# Minibinder designs against a FeoA domain protein from Planctomycetota

Target sequence: MSLIENMNARDAENPSAQPTARGPDVPLSGVAPGQEVILTSISGGRQLQHRLTEMGLVRGSRFRVIANAHRGPFIVSVKDTRLALGRGVVHKILVREFPE

Starting binder: MRRRRYNIVIADRGEGAGEDVDRIMEEVARRFRERFPEYGLSDEEMERELEELSREPGVRVDPVPDEDDDEVNVFLELDSTAEELRRLLRRLRR

Backbone model:
Amino acid sequence: MSLIENMNARDAENPSAQPTARGPDVPLSGVAPGQEVILTSISGGRQLQHRLTEMGLVRGSRFRVIANAHRGPFIVSVKDTRLALGRGVVHKILVREFPE
Amino acid sequence: MRRRRYNIVIADRGEGAGEDVDRIMEEVARRFRERFPEYGLSDEEMERELEELSREPGVRVDPVPDEDDDEVNVFLELDSTAEELRRLLRRLRR
Repeated sequence: MSLIENMNARDAENPSAQPTARGPDVPLSGVAPGQEVILTSISGGRQLQHRLTEMGLVRGSRFRVIANAHRGPFIVSVKDTRLALGRGVVHKILVREFPE
Repeated sequence: MRRRRYNIVIADRGEGAGEDVDRIMEEVARRFRERFPEYGLSDEEMERELEELSREPGVRVDPVPDEDDDEVNVFLELDSTAEELRRLLRRLRR
């Protein structure tokens, strides 16, 4: 029925991919425990970005959120390293959820 | 006297990864959030706390001031067993 209206081509044809397609970047702060994400950007000064890169947080890194309780710590696992991130750092990170 | 915002990053690369370390890291991070609220300590108080932490075996403390902001990103690198982390937790309870 109205499925045909959004036909622009190659990428338009599989709308069911929206939940898994390249959506917008979202704040890391909103990602639930258990989810894997891909880091898309880090805002903040160069020294912060450099130190996070040394710990494995760089654009394109895949990592998992281990803890994100409200009023609790934010913990991620990347390359077998665990990082507990202060909320000021978490707010500077955008990711793309690649659920499942 | 000025109070800067301190962001804490705790990294654990110890040999005990994948055991009780996740639970212990969660508790360590929780204690740090209780001791280091977003604007809770003066710079002198923070230096004292960080100096105390730097005495723990397997703990390295690296405060990194951000030249563009009133923030300091403090990197705590832990290379500790779960028992050493539990000792750290006991010190943080005070």

All structures here were computed, and the effect of each edit was judged from the predicted interface rather than measured.

## The hydrophobic patch and binder helix 1

Trial 1 was A17L/E19P/F75V. Binder F75, on strand 3, lay against target L48, R51, L52 and M55, while loop residue A17 grazed target R82 and E19 in helix 1 had no stable contact. Predicted affinity fell. V75 reached only R51 and M55, and neither L17 nor P19 engaged the target. Valine was probably too small for this patch, though the other edits may have contributed.

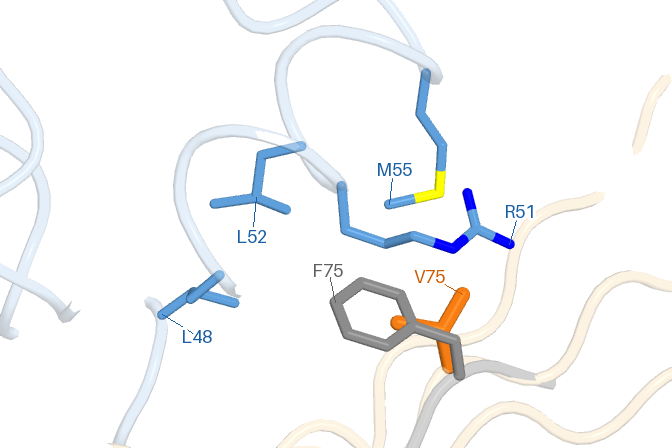
F75V beside target L48, R51, L52 and M55, with the old side chain gray, the new one orange and target residues blue, as in all close-ups. In every panel, a dashed line is a polar contact in that particular model; the discussion ignores those that don't recur across predictions.

Trial 2 made the single edit R33F in helix 1, where the arginine touched target G72 and hydrogen-bonded to its backbone. The change was computed to be favorable and entered the parent sequence. F33 settled against target L85 and G86, and binder E38 gained hydrogen bonds to the backbone of target R87 and G88. Covering nonpolar surface with a ring apparently outweighed the lost polar contact.

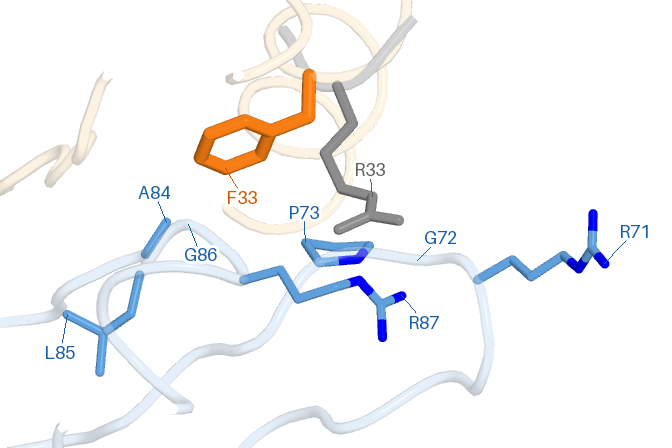
R33F with target G72, P73, L85, G86 and their neighbors.

Trial 3, E26D, shortened a helix 1 residue that rested on target P73 and I75. Predicted affinity hardly moved, and the parent sequence stayed. D26 kept I75 and traded P73 for a salt bridge with target R82, so gains and losses may have canceled.

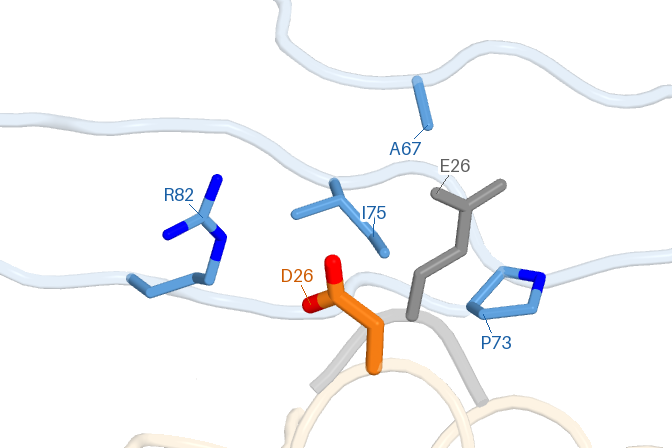
E26D among target A67, P73, I75 and R82.

## Strand 1 and the paired backbones

Trial 4 combined I10K/P65S/E71Y. Binder I10, on strand 1, paired its backbone with target A84 and also nestled against it. P65 on strand 2 brushed target Q47, and loop residue E71 formed a salt bridge with target K92. The design ranked worse. The binder shifted, K10 moved onto target M55, T81 and L83, and the backbone bonds to target A84 and G86 disappeared. S65 still brushed Q47, while Y71 had no partner. Disrupted strand pairing was a plausible cause, as was the lost salt bridge.

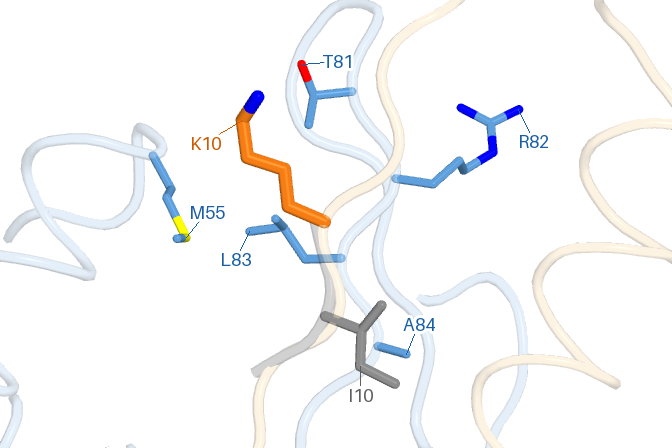
I10K near target M55, T81, R82, L83 and A84.

Trial 5 tested I8Y/A11Q on strand 1. Binder I8 made a backbone hydrogen bond with target G86, and A11 touched target M55. The predicted effect was neutral, so neither edit was kept. Y8 preserved the bond and Q11 contacted target L83. Position 8 met the target through its main chain, which may explain why a larger side chain was tolerated.

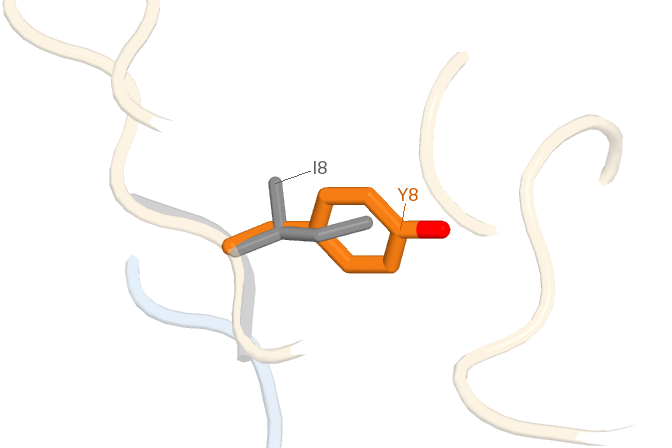
I8Y, with no target residue near enough to draw.

In trial 6, I8A/R13K, the same isoleucine was replaced along with a strand 1 arginine that only skimmed target E54, M55 and T81. Predicted affinity was lower. A8 retained the bond to G86 and K13 leaned on T81, so the contacts did not explain the decline. Alanine may have supported the binder's own strand less well than isoleucine or tyrosine.

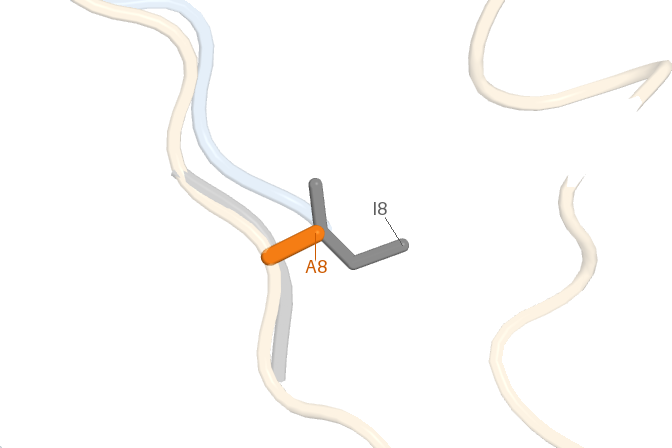
I8A, shown without target residues because none lay close by.

Trial 7 paired I10A/D68E. Binder I10 held its backbone and side-chain contacts with target A84, while loop residue D68 touched target G45 and made both a salt bridge and a hydrogen bond to the backbone at target R46. The pair was computed to be unfavorable. A10 kept only the backbone bond, and E68 lay against target G44 and G45 without bonding to R46. Either the reduced nonpolar contact or the loosened loop could have been responsible.

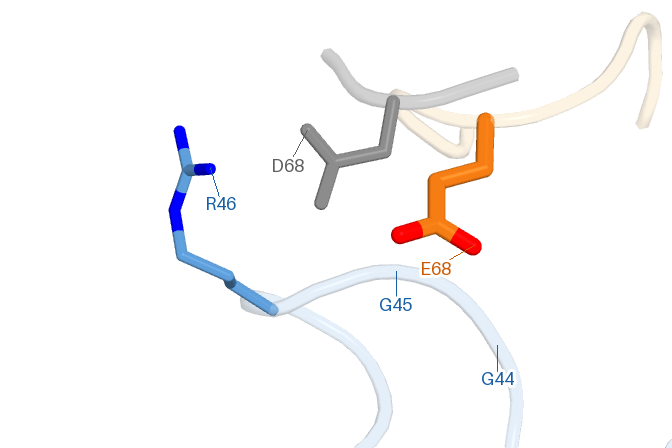
D68E alongside target G44, G45 and R46.

## The loops and the charged rim

Trial 8 introduced N7P/D62E/D68E. Binder N7 on strand 1 touched target V89, D62 on strand 2 formed a salt bridge with target R51, and D68 engaged target G45 and R46. The design ranked level with the parent sequence, which was retained. P7 made only glancing contact, but E62 and E68 kept the salt bridges to R51 and R46. Charge seemed to matter more than length here. The tolerance of D68E also cast suspicion on I10A in trial 7, although E68 had sat differently there.

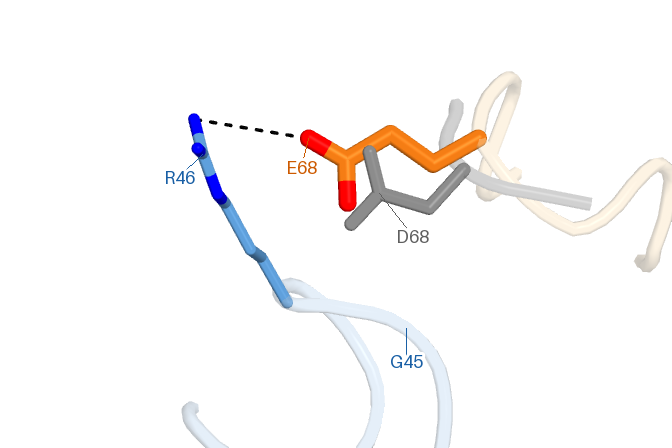
D68E next to target G45 and R46.

Trial 9 was A29P/E71Y. Binder A29 in helix 1 sat against target P73, and E71 paired with target K92. Predicted affinity dropped. P29 touched both P73 and target A84, but nearby binder E26 lost target I75 and binder R30 lost P73. Y71 again found no partner. Proline lacks the backbone NH that a helix uses and may have distorted this one, though E71Y could also have carried a cost.

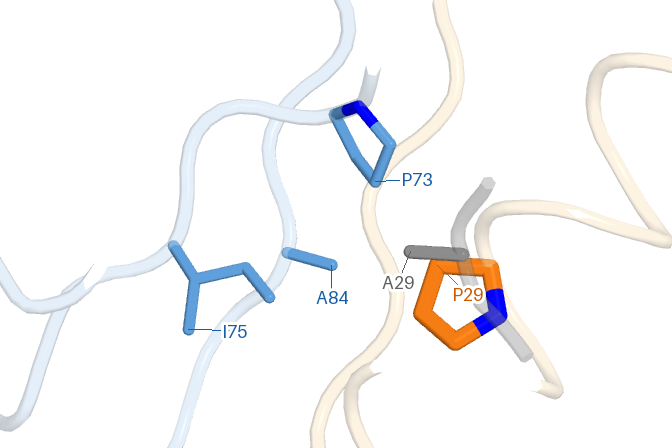
A29P facing target P73, I75 and A84.

Trial 10 made D22V/E77M. Binder D22 in helix 1 contacted target I66 and formed a salt bridge with target R82, while E77 on strand 3 scarcely reached target M55. Predicted affinity was essentially unchanged, and the edits were dropped. V22 largely withdrew from its partners, whereas M77 rested on M55. The new nonpolar contact may have offset the lost salt bridge, or neither mattered much.

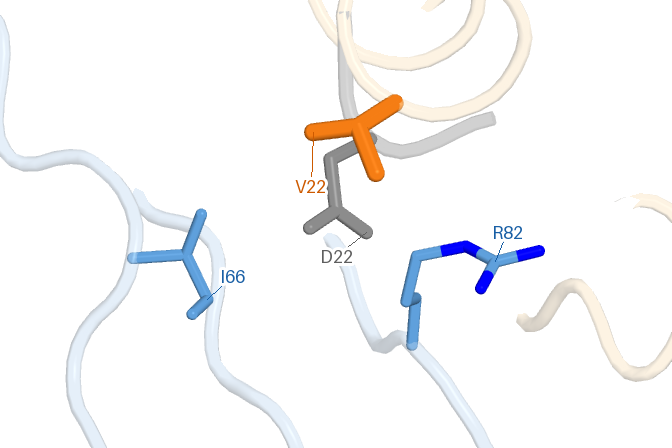
D22V near target I66 and R82.

Trial 11 applied N7S/E38D/D68L. Binder N7 touched target V89, loop residue E38 lay on target G86 and bonded to the backbone of R87 and G88, and D68 engaged target G45 and R46. The predicted effect was negative. S7 gained a hydrogen bond to the V89 backbone, but D38 lost its bonds and L68 kept only G45. Aspartate was probably too short at 38, and leucine could not replace an acid's interactions with R46.

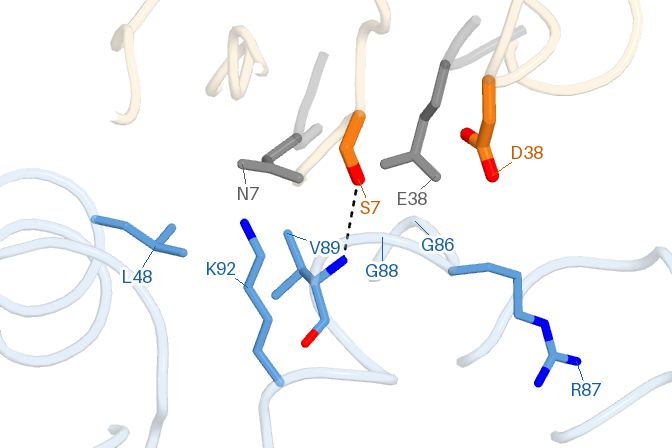
N7S and E38D with target L48, G86, R87, G88, V89 and K92.

Trial 12 tried A17R/V64E. Binder A17 had no lasting target contact, and V64 on strand 2 lay against target Q47. Predicted affinity rose, and both edits joined the parent sequence. E64 formed a salt bridge with target R51, while binder D66 and E67 picked up hydrogen bonds to Q47. R17 remained off the interface, making the new charge pair the likelier explanation, although V64E was never tested alone.

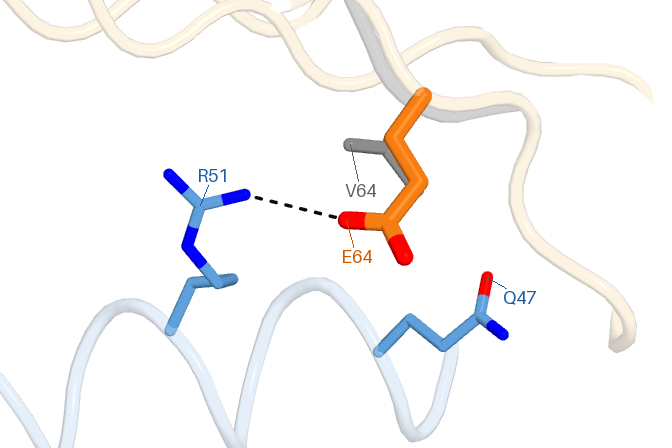
V64E beside target Q47 and R51.

## The face of the binder's sheet

Trial 13 was I10N/D62Q/F75K. Binder I10 paired with and rested on target A84, D62 now only grazed target R51, and F75 covered target L48, R51, L52 and M55. The design ranked far worse. No reliable pose emerged, so new contacts could not be assigned. Making two hydrophobic interface residues polar was a likely cause, particularly with a lysine placed near the positive R51.

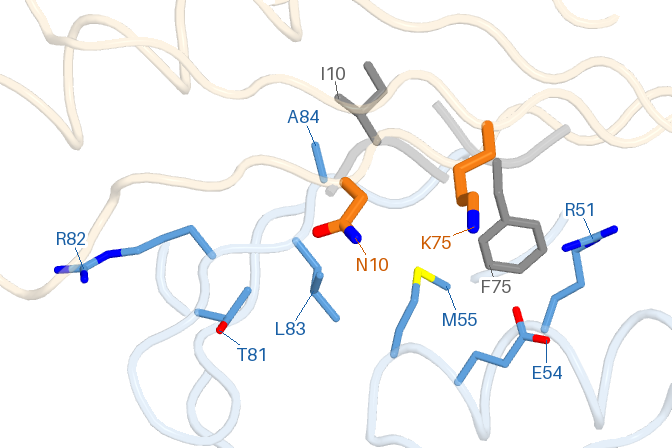
F75K and I10N with target R51, E54, M55 and T81 through A84.

Trial 14 made F75Y alone, adding a hydroxyl to the ring that lay on target L48, R51, L52 and M55. The edit was computed to be unfavorable. Y75 kept all but L52, and the salt bridge from binder E64 to R51 disappeared. The hydroxyl may have suited this largely nonpolar patch poorly and disturbed its neighbors.

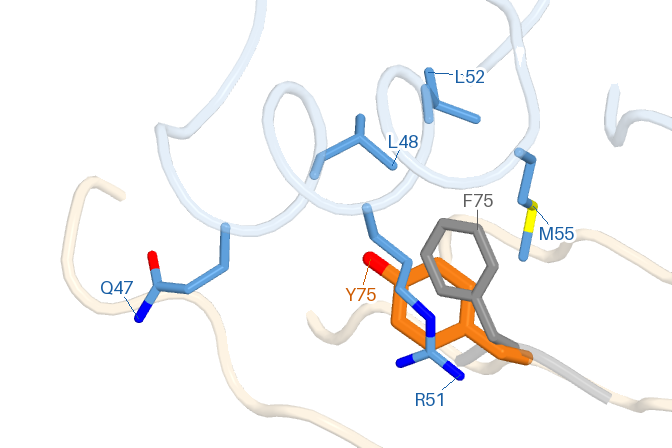
F75Y against target Q47, L48, R51, L52 and M55.

Trial 15 combined D12F/R31E/D69E. Binder D12 on strand 1 paired its backbone with target R82, R31 in helix 1 had no persistent contact, and loop residue D69 bonded to the backbone of target G45. This design ranked better and became the parent sequence. F12 kept the backbone bond and added side-chain contact with R82, which binder M25 now also touched. E31 stayed clear of the target and E69 only skimmed G45. An aromatic ring can lie favorably along an arginine, so D12F was a plausible but unisolated source of the gain.

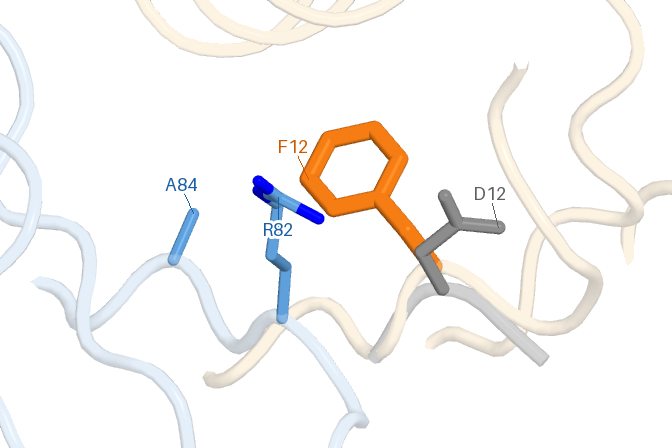
D12F with target R82 and A84.

Trial 16 tested I8E/V9I/N73W. Binder I8 bonded to the target G86 backbone, V9 on strand 1 touched target M55, L85 and V89, and N73 on strand 3 touched target L48. Predicted affinity fell sharply. E8 and I9 kept the old contacts and W73 added target V89 and K92, but binder N7 lost L48 and binder E38 lost its hold on target G86 and R87. The contacts alone did not account for so large a drop. Crowding by the larger residues, or a strand destabilized by E8, might have.

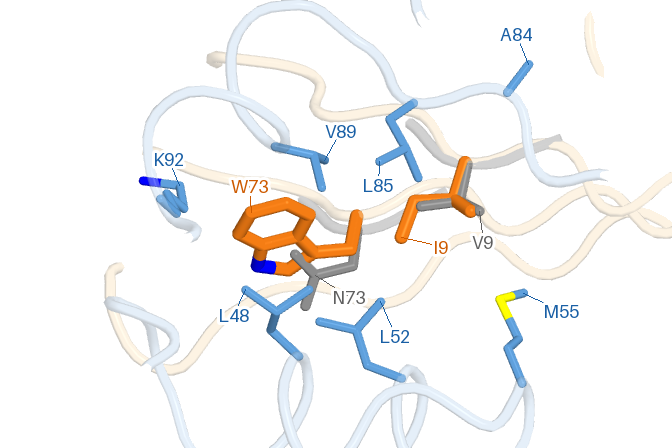
V9I and N73W amid target L48, L52, M55, L85, V89 and K92.

Trial 17 was E38Q/E64P/F75Y. Binder E38 held the target's G86 to G88 stretch, E64 formed a salt bridge with target R51, and F75 lay on target L48, R51 and M55. Predicted affinity was much lower. Q38 lost the hydrogen bonds and P64 left the target, while Y75 kept the ring's partners. Removing both acids probably compounded the penalty already seen for F75Y.

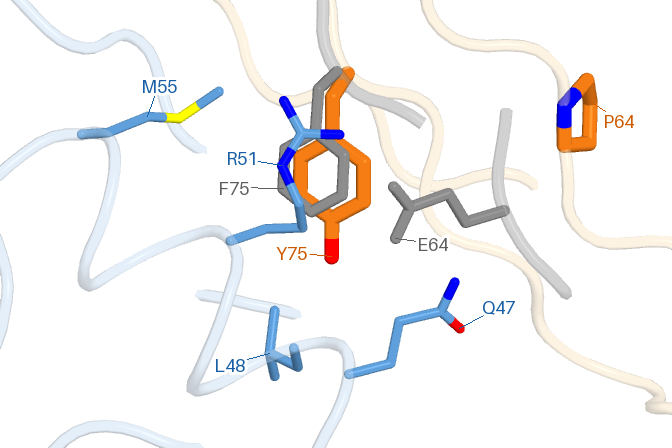
F75Y and E64P near target Q47, L48, R51 and M55.

## The assembled interface

The best design came from trial 15 and carried D12F/A17R/R31E/R33F/V64E/D69E. It ranked far better than the starting binder, with a confidently predicted interface.

Final binder: MRRRRYNIVIAFRGEGRGEDVDRIMEEVAREFFERFPEYGLSDEEMERELEELSREPGVRVDPEPDEDEDEVNVFLELDSTAEELRRLLRRLRR

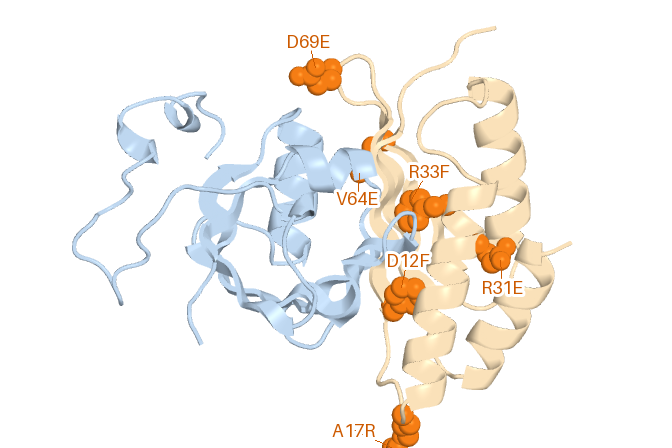
The final complex, with the target pale blue, the binder pale orange and side chains changed from the start as orange spheres.

The predictions favored a binder strand paired through positions 8, 10 and 12 with the backbone of target G86, A84 and R82. Isoleucine at 10 outranked every design that replaced it, while position 8 accepted tyrosine as well as isoleucine. Nonpolar side chains covered the adjoining surface: binder V9 on target M55, L85 and V89, F75 on target L48 and M55, and F33 on target L85 and G86. Single edits supported phenylalanine over arginine at 33 and over tyrosine at 75. Its benefit at 12, against target R82, was less certain.

Around this core, the predictions favored acids facing the target's basic residues: binder 62 and 64 toward R51, 68 toward R46 and 71 toward K92. Glutamate at binder 38 reached the target's R87 and G88 backbone, where aspartate and glutamine did not hold. Designs ranked worse with small or polar residues at binder 10 or 75, proline at 29 or 64, added bulk at 9 and 73, or no acid at 38, 68 or 71. Most of those warnings came from combined edits, so each applies less firmly to any one position.